Q: Which surface of ywnA, an HTH-type transcriptional regulator from Bacillota, does this 86-residue minibinder cover?

Target: MRLNTKYSIALHCLVFLAEYGDQMKVTSEVLARSTGCNPVIIRNILGALQRENFVTIARGVGGAHLNTDPKKLTVWQVYQAVEPEGLEHFMNLHPHPSGKCPVGRRIAEVLSHPYQQIEEAIQQTMENITLQQLLDCYHDNDDIHFDYEPDKDELES

Starting binder: SEEEKKAQKLINLFEDFVLEIKIFFYIKPPQYSKEESIEVVEKALKARNERIEKNKDKLSEEKREELKELFKKKAEELIEEIKNYQ

Backbone model:
């Protein structure tokens, strides 16, 4: 799974749980329908979030629940929960610089500090975005209203 | 007006909930019984009414009561649809 997709699915699940979790039983099947992902992927992501105590999963078929204050849960915390390698995959060196060239011998060392600065800026930005901010964006919904109603045949297929 | 804009955003979010319940109710295999689905609608009405009251700084009492009555009517319509589903 690509890095960007996994944390995106996790954030989608958390927004769904925050908006609807107190009103309906939110199972991996419900989240799979909403995210367009299969339930196995959803269960894995929910497991990662549960290990960090961001969600709880009720025993039996009771569903998942948000277990943290949306104002305190950051995009960075969610990212770390589902991406154990962190930002190591964002800024990559090309694989085979020439050791015979003075530039090729040193390019990894030359780029090391700039890449670290970029990764630190990404982390800092993620640390400043909370689940509540995502919910506020969802609630500020000038163009969210849909013009159609799905019919039973469309949903059942 | 700002009041009307805020009221419309709350209406849109309630319509999103109605759409989610319809999708959820018709999903196969069934996740809830009819009785459980009705209970979800009732819980949602309560939660959405609480959201209306959290906006008392932006919505007059008259507008808040108008929205609560609108949402009650929509919830009753959805419950009737659930009861009649074959």

A: It covers a hydrophobic patch formed by target F16, Y20, M24 and V30, polar neighbors including target E19, Q23 and R33, and a stretch from target Y138 onward. The binder meets them with two helices and the loop between. All structures and binding changes here are computed, not measured.

Q: What does K5L+R48Y do to the binder?

A: K5, in helix 1, has no steady target contact, while R48, in helix 2, forms a salt bridge with target E19 and a hydrogen bond to target Q23. The predicted effect is negative. The mutant has no reliable pose, perhaps because tyrosine cannot replace arginine's charge. The start remains the parent sequence, which changes only when a mutant improves on it.

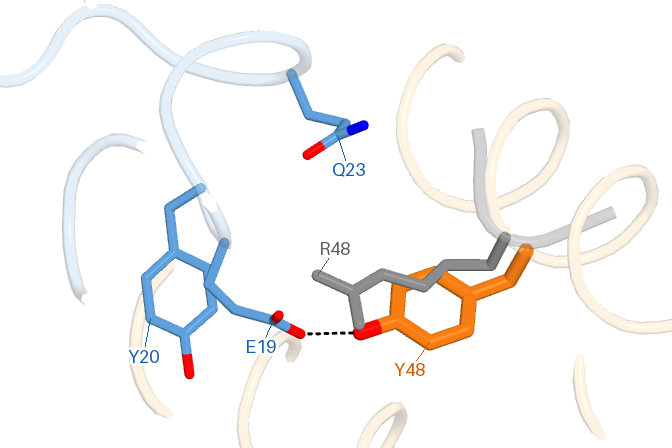
R48Y near target E19, Y20 and Q23, with the old side chain gray, the new one orange and target residues blue. Dashes in these pictures mark polar contacts in a single prediction; the text follows the consensus of the predictions, so the two can differ.

Q: What about K9L+D16M?

A: In helix 1, K9 pairs with target D140 and D142, and D16 hydrogen-bonds to target Y138. This mutant is expected to hurt binding badly, and its placement is uncertain. Hydrophobic side chains probably suit these polar partners poorly.

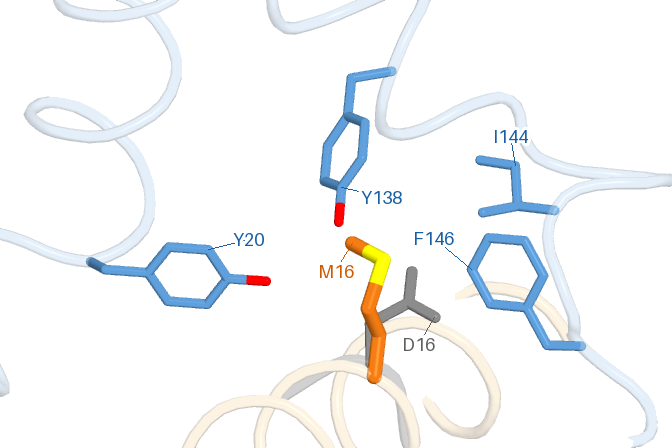
D16M, laid onto the parent's pose, near target Y20, Y138, I144 and F146.

Q: And F24I+R48E?

A: F24, in helix 1, rests against target M24 and V30, and R48 engages target E19 and Q23. The predicted effect is negative, with no clear binding mode. Glutamate may repel target E19, and isoleucine may cover less of the hydrophobic patch.

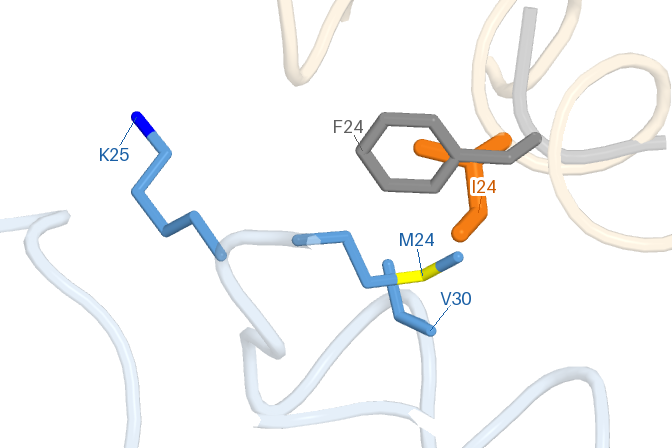
F24I near target M24, K25 and V30.

Q: How does E20L+Y32F fare?

A: E20, in helix 1, lies against target F16 and Y20. Y32, in the loop, touches target M24 and K25 and hydrogen-bonds to the latter's backbone. The predicted effect is strongly positive, and both mutations enter the parent sequence.

L20 keeps the aromatic partners and reaches target M24, while F32 sits on target M24 and V30. Binder I23, I27 and P29 gain backbone hydrogen bonds to target R33. Removing a charge and a hydroxyl likely makes this patch cheaper to bury, though neither mutation can be credited alone.

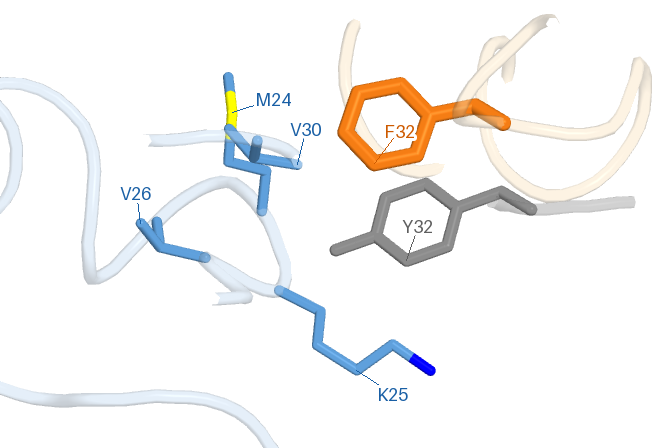
Y32F near target M24, K25, V26 and V30.

Q: What happens with D16G+I27S?

A: D16 hydrogen-bonds to target Y138, and loop residue I27 has a backbone hydrogen bond to target R33. The pair is expected to hurt considerably. G16 has no steady contact, S27 only grazes target R33, and binder I23 loses its bond to that arginine. Glycine may also destabilize helix 1.

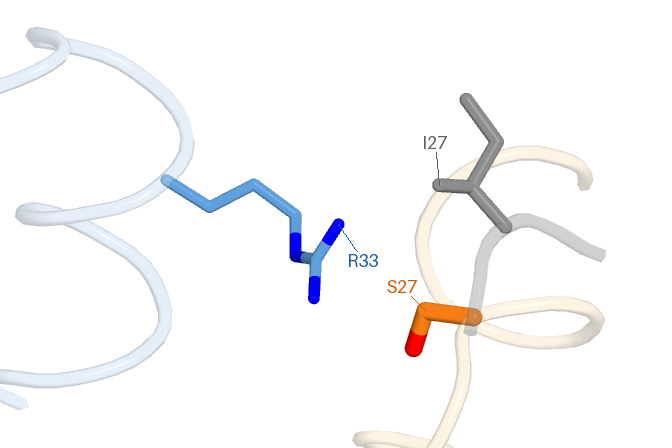
I27S beside target R33.

Q: What about D16T+R48K?

A: D16 bonds to target Y138, and R48 to target E19 and Q23. The predicted effect is strongly negative, and no dependable pose emerges. Lysine keeps the charge, so arginine's reach and bonding geometry may matter, or the cost may come from threonine, which lacks aspartate's charge and fits helices poorly.

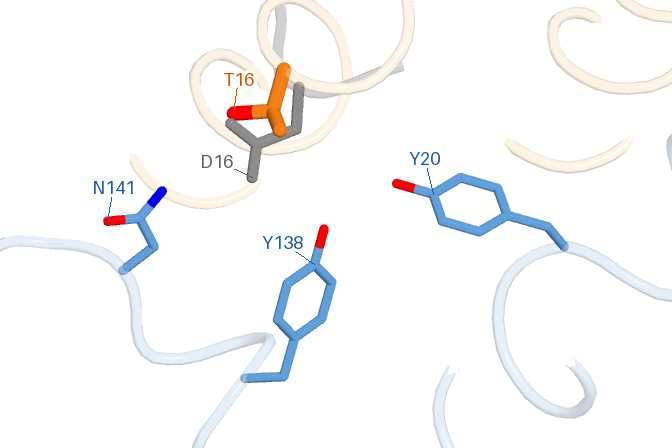
D16T, laid onto the parent's pose, near target Y20, Y138 and N141.

Q: And K9R+F17I?

A: K9 forms salt bridges with target D140 and D142, and F17, also in helix 1, leans on target Y20. These mutations are expected to hurt. R9 still touches target D140 but pairs only with target D142, and I17 contacts target Y20, Q23 and M24. Binder F24 leaves target F16, and binder I23 loses its bond to target R33, so the new contacts may come at the expense of the surrounding fit.

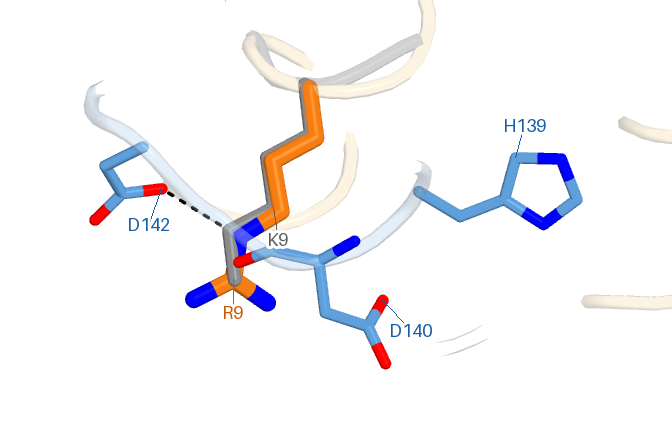
K9R, with the old binder laid onto the new pose, near target H139, D140 and D142.

Q: What does I23D+K43N do?

A: I23, in helix 1, lies against target R33 and makes a backbone hydrogen bond to it. K43, in helix 2, touches target Q23. This mutant is expected to help, and it becomes the parent sequence.

D23 keeps the backbone bond and adds a salt bridge with target R33, while N43 still touches target Q23. Contact with target M24 passes from binder L20 to F24. The new charge pair is a plausible reason for the gain, although N43 may contribute.

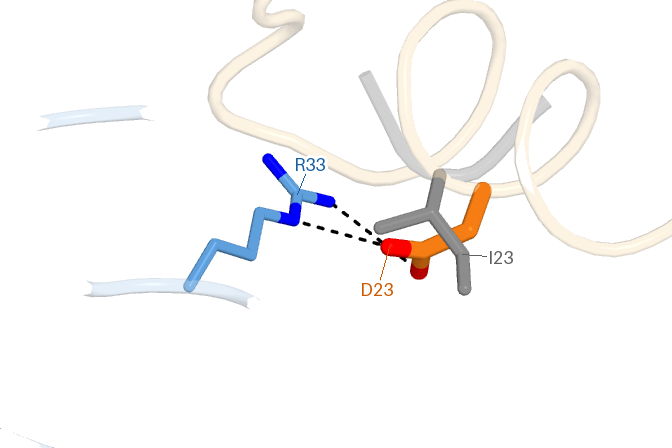
I23D beside target R33.

Q: How about L19T+R51A?

A: L19, in helix 1, has no steady contact in this parent. R51, in helix 2, pairs with target E19 and rests on target H139. The predicted effect is large and negative. Neither new residue holds the target, and binder L13 slips off target Y138. Losing the salt bridge is a likely cause, though threonine could also weaken helix 1.

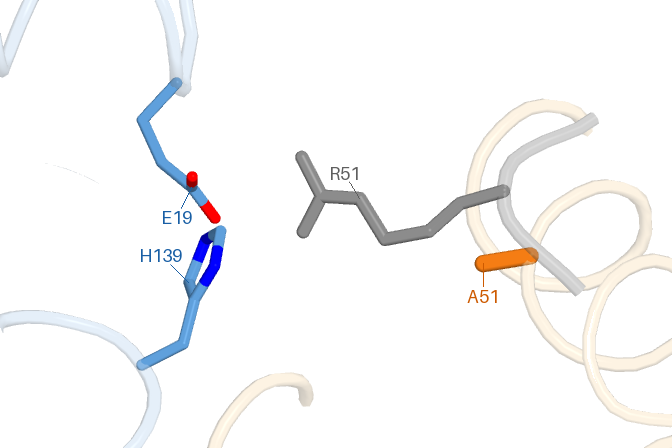
R51A near target E19 and H139.

Q: What happens with D23K+R51Y?

A: D23 pairs with target R33, and R51 with target E19. This combination is expected to hurt greatly. K23 keeps only the backbone bond, Y51 merely brushes target H139, and binder R48 loses its bond to target Q23. The missing salt bridges probably matter, and lysine puts a positive charge near the target's arginine.

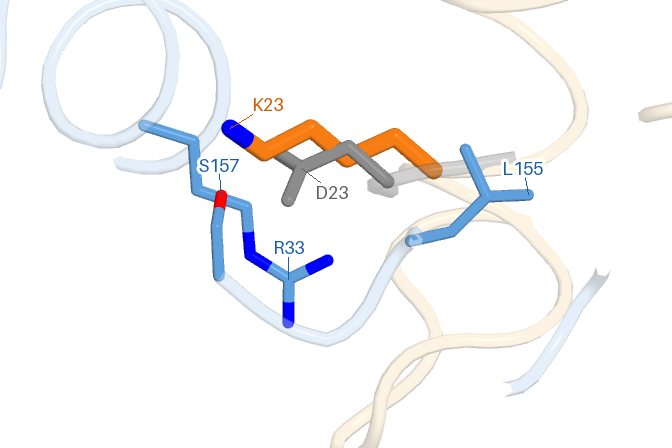
D23K near target R33, L155 and S157.

Q: And L13F+D23N?

A: L13, in helix 1, nestles against target Y138, H139 and N141, while D23 holds target R33. The predicted effect is strongly negative. F13 keeps target Y138 and H139 but loses N141, and N23 hardly reaches target R33. Asparagine resembles aspartate without its charge, which suggests the charge matters, but the bulkier ring at 13 may share the blame.

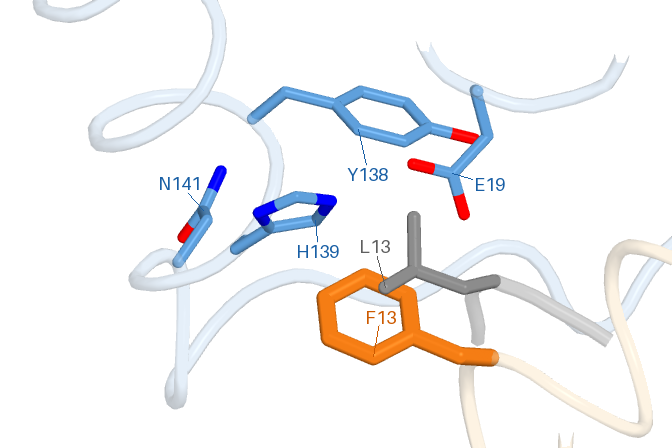
L13F near target E19, Y138, H139 and N141.

Q: What about F32R+R48S?

A: F32 covers target M24 and V30, and R48 bonds to target E19 and Q23. Together the mutations are expected to hurt severely, and the binder cannot be placed with confidence. Arginine probably suits the hydrophobic patch poorly, while serine is short and cannot form a salt bridge.

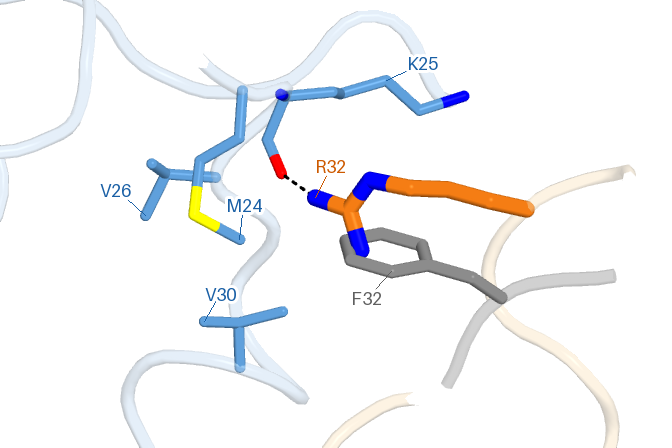
F32R near target M24, K25, V26 and V30.

Q: How does L13K+A44K fare?

A: L13 touches target Y138, H139 and N141, and A44, in helix 2, sits against target Q23. Here the predicted effect is very negative. With no trustworthy pose, contacts cannot explain it, but long, charged side chains may be hard to accommodate at these packed positions.

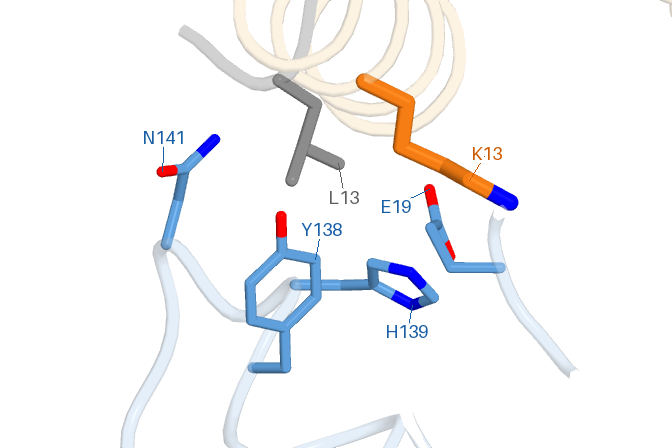
L13K near target E19, Y138, H139 and N141.

Q: And F32W+A47Q?

A: F32 lies on target M24 and V30, and A47, in helix 2, touches target Q23. The mutant is expected to hurt binding substantially. W32 loses target V30, while Q47 contacts target D22 and Q23. Binder D23 loses its salt bridge, and binder F24 leaves target F16. The larger side chains may shift the binder, costing more than its added contacts repay.

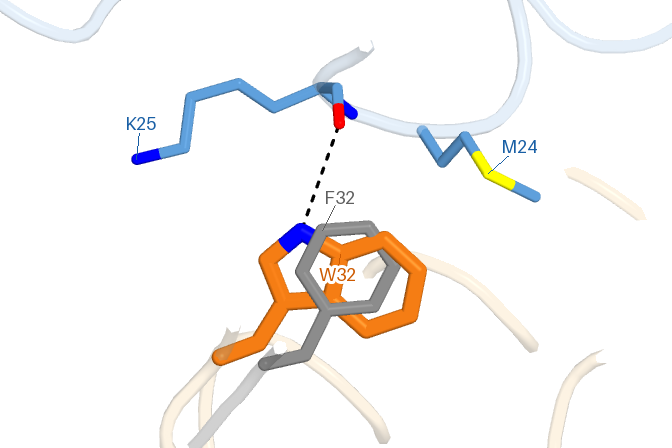
F32W, with the old binder laid onto the new pose, near target M24 and K25.

Q: What does D16E+D23A do?

A: In this parent, D16 hydrogen-bonds to target N141, and D23 pairs with target R33. The predicted effect is negative. E16 bonds to target Y138 and touches target F146, while A23 keeps only the backbone bond. The new contacts at 16 apparently fail to offset the lost salt bridge.

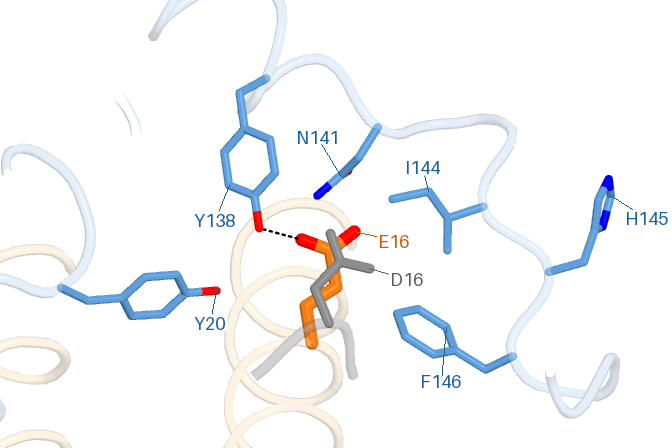
D16E near target Y20, Y138, N141, I144, H145 and F146.

Q: Which sequence comes out best overall?

A: The one carrying E20L+I23D+Y32F+K43N, which has a confidently modelled interface and is predicted to bind far better than the start.

Final binder: SEEEKKAQKLINLFEDFVLLIKDFFYIKPPQFSKEESIEVVENALKARNERIEKNKDKLSEEKREELKELFKKKAEELIEEIKNYQ

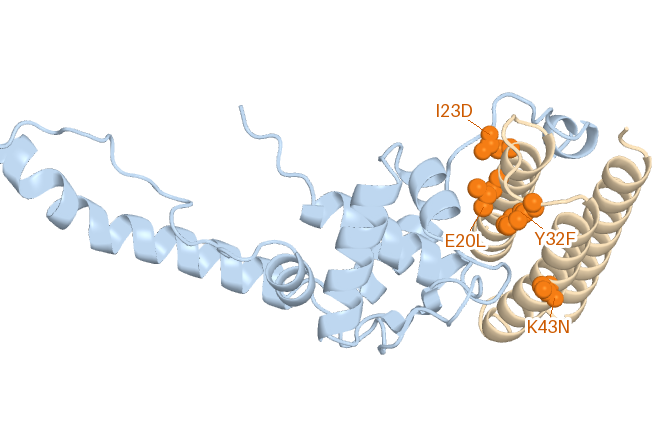
The final complex, with the target pale blue, the binder pale orange and side chains that differ from the start as orange spheres.

Q: What does this target want from a binder?

A: The mutations come in pairs, so preferences at single positions are inferences. The predictions favor a hydrophobic center, with binder F17, L20, F24, F32 and V40 over target F16, Y20, M24 and V30, and leucine at 13 against target Y138 and H139.

Around it they favor matched charges: aspartate at 23 for target R33, arginines at 48 and 51 for target E19, and lysine at 9 for target D140. The best model also keeps a hydrogen-bonding aspartate at 16, small alanines at 44 and 47 beside target Q23, and a loop whose backbone meets target R33.

They disfavor charge in the hydrophobic center, extra bulk at 13, 32, 44 or 47, and replacements that give up the salt bridges, even when the mutant gains contacts elsewhere.